Side-chain substitutions in a nanobody against a winged helix-turn-helix protein

A protruding loop with few large side chains is awkward to grip, because much of what it offers is polar backbone that would otherwise bond to water. The site considered here, on a winged helix-turn-helix domain-containing protein from Thermus scotoductus, combines such a loop with exposed nonpolar groups and flanking charges. All structures and effects on binding described below come from computational prediction, not laboratory testing.

Target sequence: ARLRRGEVRPRRVEVGEVVLEVEARRVLKGSLPIGLTAKEYQVLELLVLNRGRVFSKDEILERIWGPGYEGESNLVEVYVKNLRKKLGEEVIETIRGLGYRVPG

Starting nanobody sequence: QVQLQESGGGLVQAGGSLRLSCAASGRTSGIAAMAWFRQTPGKEREFVAAIYFRSGSTLYADSVKGRLTISRGNAKNTVSLQMNVLKPDDTAVYYCAAGVNRGGIPSTYWGQGTQVTVSS

Modelled complex:
């Protein structure tokens, strides 16, 4: 069948003490609210919903800012740094030479 | 229901120190974190520091790093905020917050706030 039973987007995903409430686009840590910008949320959501997978910065740029993005080359690094400041250094791993991952 | 009771606010000269305390009471099962936020009139409430009970990790706003320290108190479900080298910009109402998770349902509880005033 085209649609498999039970295949839905998760409403809530927990990674350590961080929780994404996907439909509400809200992030909590320790059940306390964490304010993210729309782009910070989108980057985090991409990595969390695909935890364990390594994304190159070019993949993140394309997925979040769109194909053909012509802005600053360090944009993804800035957003990852901001996410780490707001959620803790352990939330996103750097995989040297390859990209970024939320651990699985 | 969780009730949060802050204490230790007051008036202090720039360069001075204060220690804030917050105790959680009531239905305290499921507290996952406790934190301090602050607010000045006309501005949004700003994160200051948190301690996460499962990991024991702490997190600080950049503006307070190295000057303010959150720690757990001796009593259960108590945290304190040691505030050193205070600046006039630290003047605000300081609110204690508790993050509670029961049955997968998160809730945030807030204290009434305690005024900290730092004179130049």
């Amino acid at each position: 069948a085209r649609l498999r039973r039970g295949e839905v987007r998760p409403r809530r995903v927990e990674v350590g003490e961080v929780v994404l409430e996907v439909e509400a686009r809200r992030v909590l840590k320790g059940s306390l609210p964490i304010g993210l910008t729309a782009k910070e949320y989108q980057v985090l959501e991409l990595l969390v919903l695909n935890r364990g997978r390594v994304f190159s910065k070019d993949e993140i740029l394309e997925r979040i800012w769109g194909p053909g993005y012509e802005g600053e080359s360090n944009l993804v690094e800035v957003y990852v740094k901001n996410l780490r400041k707001k959620l803790g250094e352990e939330v996103i791993e750097t995989i040297r030479g390859l990209g970024y991952r939320v651990p699985g | 229901q969780v009730q949060l009771q802050e204490s230790g606010g007051g008036l202090v000269q720039a360069g001075g120190s204060l220690r804030l305390s917050c105790a959680a009471s009531g239905r305290t099962s499921g507290i996952a974190a406790m934190a301090w936020f602050r607010q000045t009139p006309g501005k949004e409430r700003e994160f200051v520091a948190a301690i996460y009970f499962r990991s024991g990790s702490t997190l600080y706003a950049d503006s307070v790093k190295g000057r303010l320290t959150i720690s757990r108190g001796n009593a259960k479900n108590t945290v304190s905020l040691q505030m050193n080298v205070l600046k006039p910009d630290d003047t605000a109402v300081y609110y204690c917050a508790a993050g509670v998770n029961r049955g997968g349902i998160p809730s945030t509880y807030w204290g009434q706030g305690t005024q900290v005033t730092v004179s130049s």

Numbering is sequential along each chain and follows no antibody scheme. In the starting model, all three binder CDRs meet the target's K29–P33 segment, CDR2 also reaches target E17, and framework D62 forms a salt bridge with target K85. Each candidate is made from, and compared with, the best design so far, called the baseline. Substituted positions always belong to the binder.

V100T/I105W changes two CDR3 residues: V100, which makes a backbone hydrogen bond to target S31, and I105, which grazes target R12. In the prediction, the pair looks like a step backward. T100 keeps the bond, while W105 finds no steady partner. Binder F37 gains contact with target P33, and binder S55 loses a hydrogen bond to target E17. Either a more polar position 100 or the unengaged indole could be responsible.

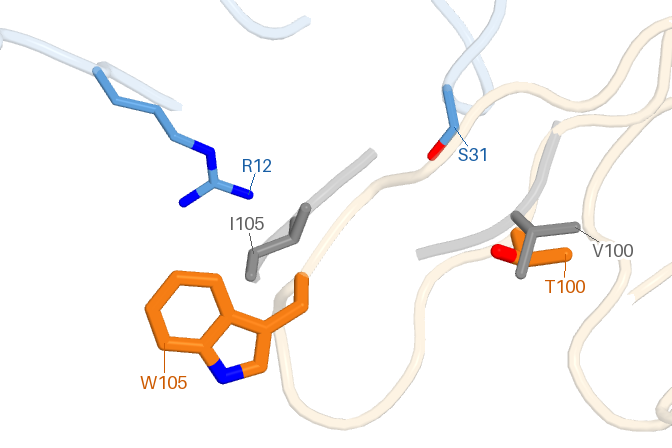
V100T/I105W is shown with old side chains in gray, new ones in orange, and target R12 and S31 in blue. Dashes in these pictures mark polar contacts in a single prediction; the text follows the consensus of the predictions, so the two can differ.

G104S/T108S alters G104, which makes a backbone hydrogen bond to target R12, and T108, which bonds to the backbone of target S31 and rests against P33. This variant is predicted to be a much weaker binder than the baseline. No reliable bound arrangement emerges. Serine lacks both glycine's backbone freedom and threonine's methyl group, and either loss may matter.

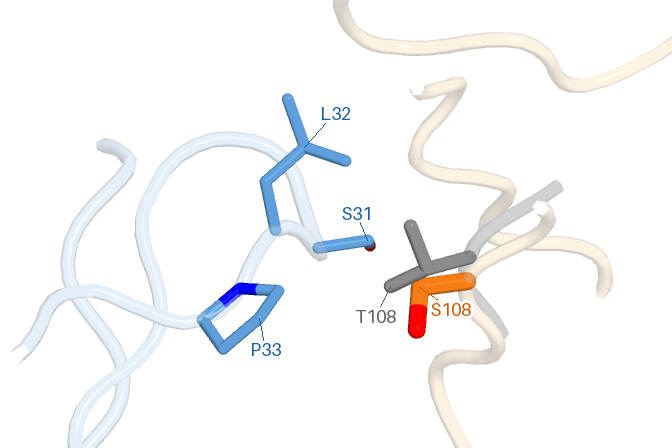
T108S is shown with target S31, L32 and P33.

V100H alone replaces the valine whose backbone bonds to target S31. The substitution is predicted to make the nanobody bind worse. That bond survives, so the contacts do not explain the decline; a polar ring may suit this position less than an aliphatic group.

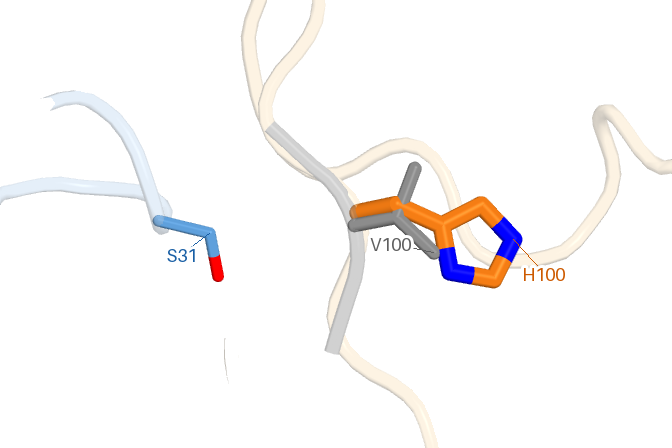
V100H is shown with target S31.

P106T replaces a CDR3 proline lying against target L28 and S31. In the modelled complex, the variant is predicted to bind less favorably than the baseline. Threonine retains S31 but loses L28, suggesting that the proline ring supplies useful nonpolar contact and perhaps stiffens the loop.

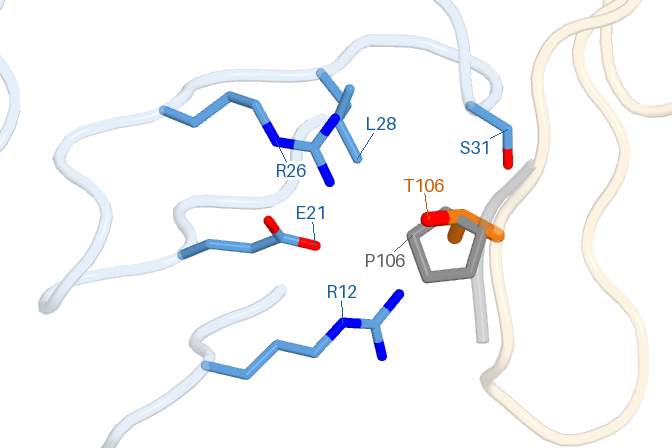
P106T is shown with target R12, E21, R26, L28 and S31.

V100I/S107T adds a carbon to each of two residues, V100 with its backbone bond to target S31 and S107 at the edge of that same serine. The pair looks like an improvement in predicted binding and becomes the baseline. Both positions keep their contacts. Binder F37 now meets target P33, while the hydrogen bonds from binder S55 to target E17 and binder G104 to target R12 disappear. The larger branched side chains may settle CDR3, but neither can be credited separately, and the F37 contact also appeared in the less favored V100T/I105W.

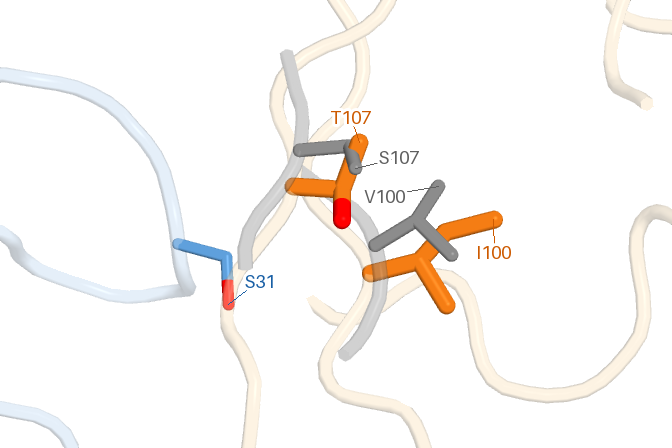
V100I/S107T is shown with target S31.

Y52A removes the CDR2 aromatic ring that covers target K29 and G30. The variant is expected to be a far weaker binder, and the model cannot place it with confidence. A flat ring can lie along both a lysine's hydrocarbon stem and a glycine's exposed backbone, a surface that alanine is probably too small to cover.

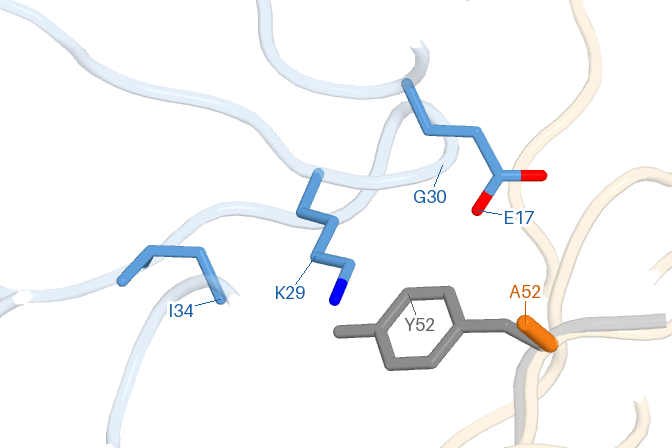
Y52A is laid onto the baseline pose beside target E17, K29, G30 and I34.

A33G deletes a CDR1 methyl group that presses on target G30 and L32. This makes the nanobody bind better in the prediction, and it joins V100I/S107T in the baseline. G33 only brushes those residues, but binder A35 now contacts target L32 and binder L59 reaches target K85. Removing the methyl plausibly lets the target loop seat more closely.

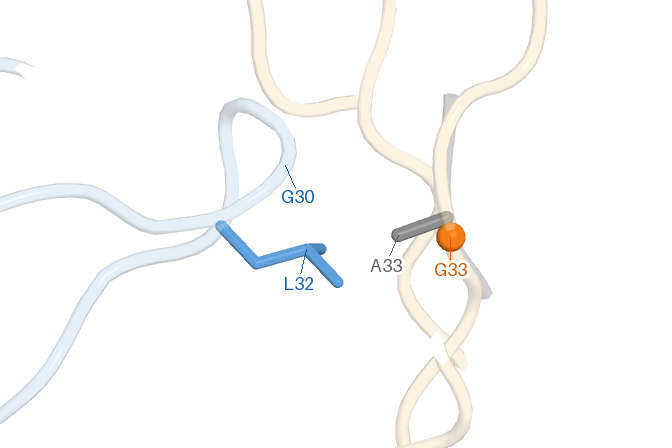
A33G is shown with target G30 and L32.

Y52F/P106A removes the hydroxyl from the ring over target K29 and G30, along with the proline against target L28 and S31. The variant is computed to bind much less favorably than the baseline. F52 keeps the tyrosine's contacts, whereas A106 loses L28. Binder I100 also loses its bond to target S31, although binder R54 and S55 gain hydrogen bonds to target E17. The loss of L28 echoes P106T, but a role for the tyrosine hydroxyl cannot be excluded.

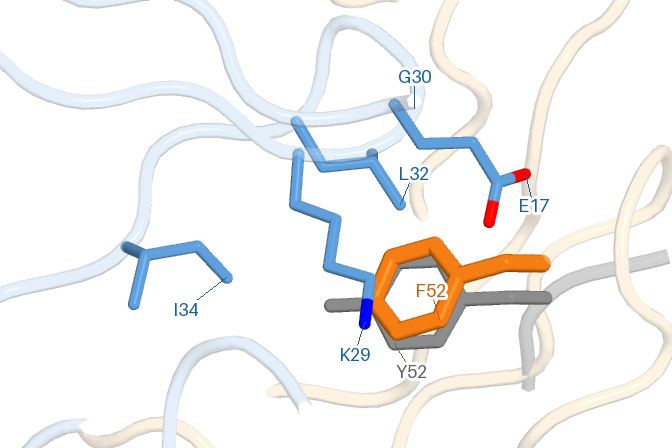
Y52F is shown with target E17, K29, G30, L32 and I34.

S57G/A98I changes CDR2 S57, in slight contact with target K29, and CDR3 A98, in slight contact with target L32. Computationally, this looks like a large step backward, with no dependable pose. Isoleucine may crowd L32, or glycine may loosen CDR2.

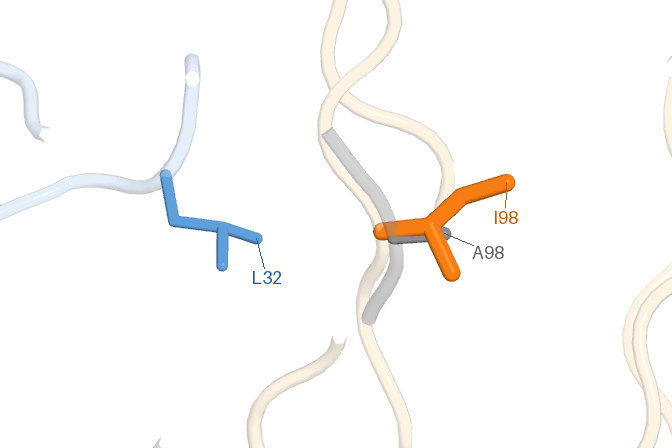
A98I is laid onto the baseline pose beside target L32.

Y52I/I100A replaces the ring over target K29 and G30 and shortens the residue bonded to target S31. The variant is predicted to be a much weaker binder and has no well-defined placement. This fits a preference for an aromatic residue at 52 and aliphatic bulk at 100, without separating the two.

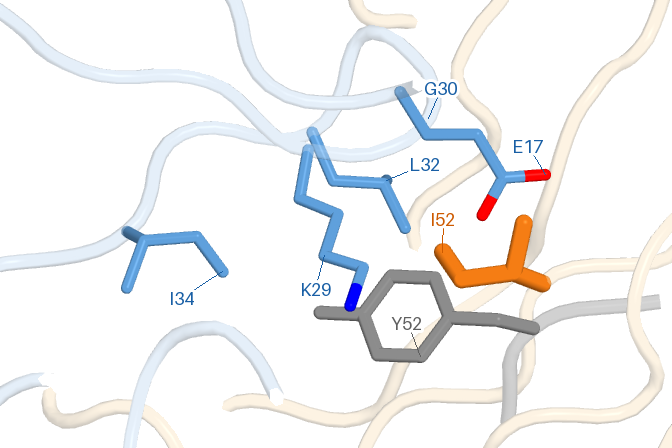
Y52I is shown with target E17, K29, G30, L32 and I34.

G104T adds a branched side chain where glycine skims target R12 and E14. It makes modelled binding far worse. T104 holds no steady target contact, and binder L59 leaves target K85. Together with G104S/T108S, this suggests that the CDR3 turn needs a conformation most accessible to glycine.

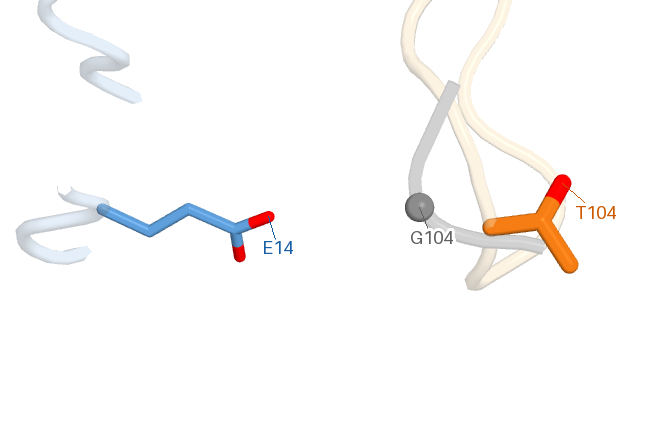
G104T is shown with target E14.

G99L enlarges a CDR3 glycine lying lightly against target G30, S31 and L32. From the simulations, the variant is expected to bind much less favorably, and its position on the target is unresolved. Leucine probably fills space that the target loop needs.

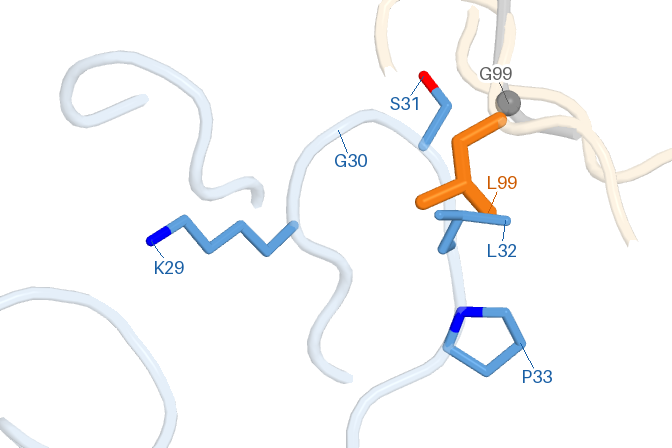
G99L is laid onto the baseline pose beside target K29, G30, S31, L32 and P33.

A32V/T107P changes CDR1 A32, which sits against target G30, and T107, which grazes target S31. The pair looks like a major setback in the prediction, which yields no trustworthy complex. Proline could distort CDR3, or valine could fit poorly beside the target backbone.

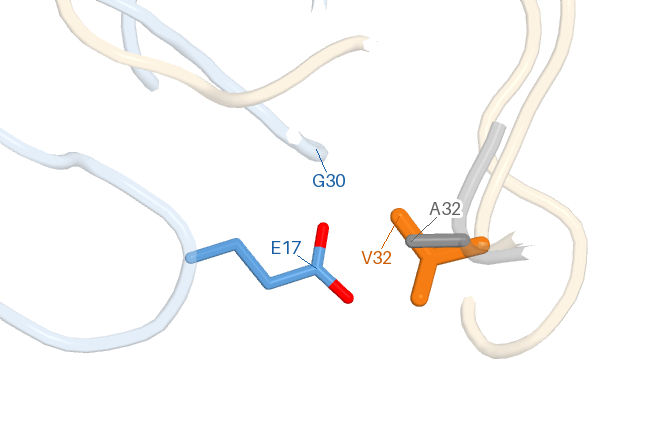
A32V is laid onto the baseline pose beside target E17 and G30.

A32T alone replaces the same alanine against target G30. The variant is predicted to be about as effective a binder as the baseline and is not carried forward. T32 keeps the contact and adds a hydrogen bond to the G30 backbone. Binder R54 and S55 gain bonds to target E17, while binder L59 loses target K85, so the changes may offset one another. Because threonine resembles valine in shape, bulk at 32 alone is unlikely to explain the A32V/T107P result.

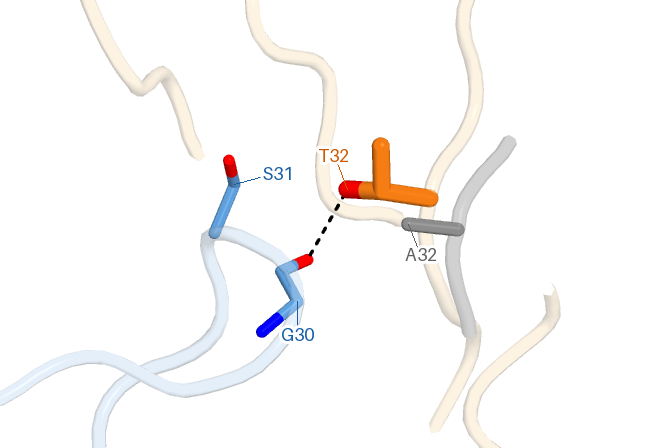
A32T is shown with target G30 and S31.

A35H puts an imidazole in place of the methyl that meets target L32. It is predicted to make the nanobody bind far worse, leaving no credible pose. Histidine is probably too large and polar for the space beside this leucine.

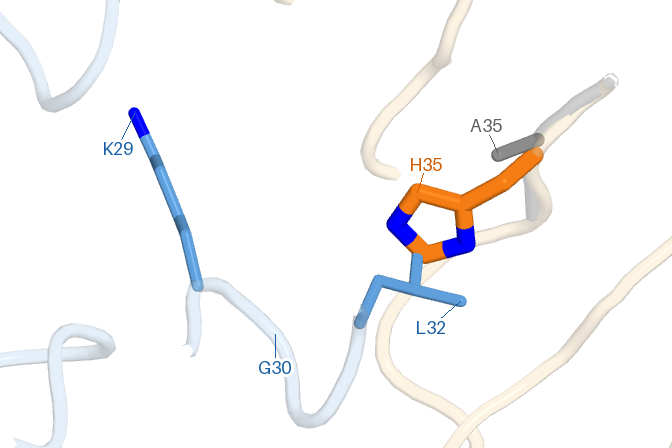
A35H is laid onto the baseline pose beside target K29, G30 and L32.

T108L replaces the threonine that bonds to the backbone of target S31 and touches P33. The variant is predicted to bind much less favorably than the baseline and does not dock convincingly. Leucine is larger and has no hydroxyl, while the serine in G104S/T108S lacks the methyl. Threonine may suit this spot by providing both groups compactly.

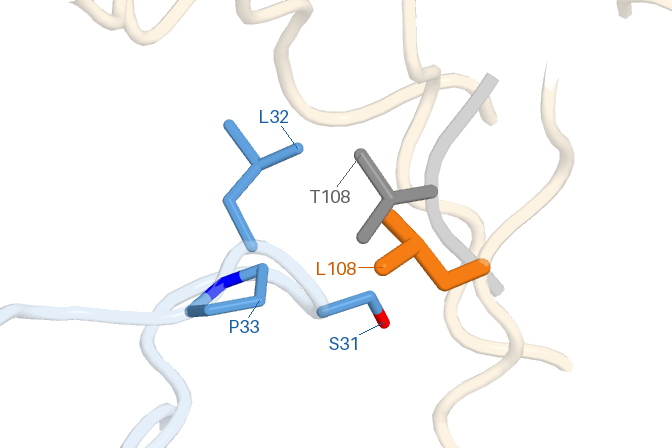
T108L is shown with target S31, L32 and P33.

M34A shortens a CDR1 methionine in marginal contact with target L32. This looks like a step backward in predicted binding. A34 remains marginal, while binder L59 shifts from target K85 to I34. This methionine usually points into the nanobody core, so the effect may be indirect, through weaker support for CDR1.

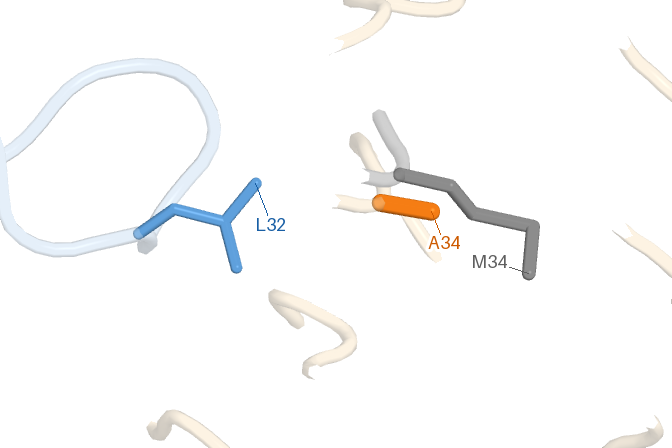
M34A is shown with target L32.

The best design overall is A33G/V100I/S107T. It is predicted to bind far better than the starting nanobody, with moderate confidence in the modelled interface.

Final sequence: QVQLQESGGGLVQAGGSLRLSCAASGRTSGIAGMAWFRQTPGKEREFVAAIYFRSGSTLYADSVKGRLTISRGNAKNTVSLQMNVLKPDDTAVYYCAAGINRGGIPTTYWGQGTQVTVSS

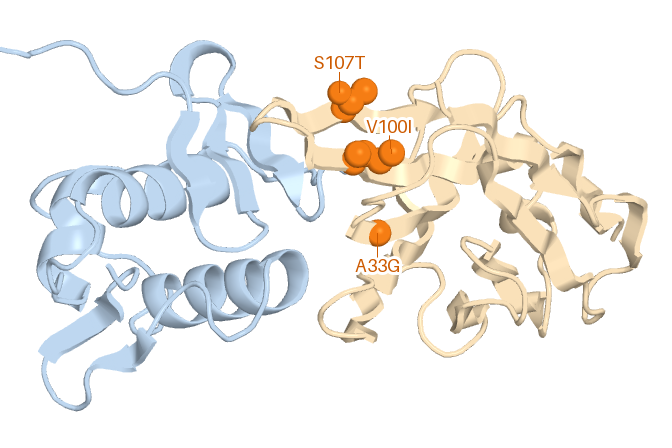
The final complex is shown with the target in pale blue, the binder in pale orange, and side chains that differ from the start as orange spheres.

For this target, the predictions favor a close-fitting cradle around its K29–P33 loop. Binder Y52 supplies a ring over target K29 and G30, P106 covers target L28, and T108 combines a bond to the S31 backbone with contact to P33, which binder F37 also meets. Position 100, whose backbone bonds to target S31, does best as isoleucine, tested together with T107. At the rim, binder R54 and D62 pair with target E17 and K85, and L59 lies against target K85 and K86, although none of these three was varied.

The predictions also favor leaving room, with glycine at binder 33, 99 and 104, alanine at 35 and probably 98, and alanine or threonine at 32. They disfavor added bulk beside target L32, polar replacements at binder 100, and loss of the Y52 ring, the P106 ring or the M34 side chain. Extra hydrogen bonds to target E17 do not by themselves signal better predicted binding.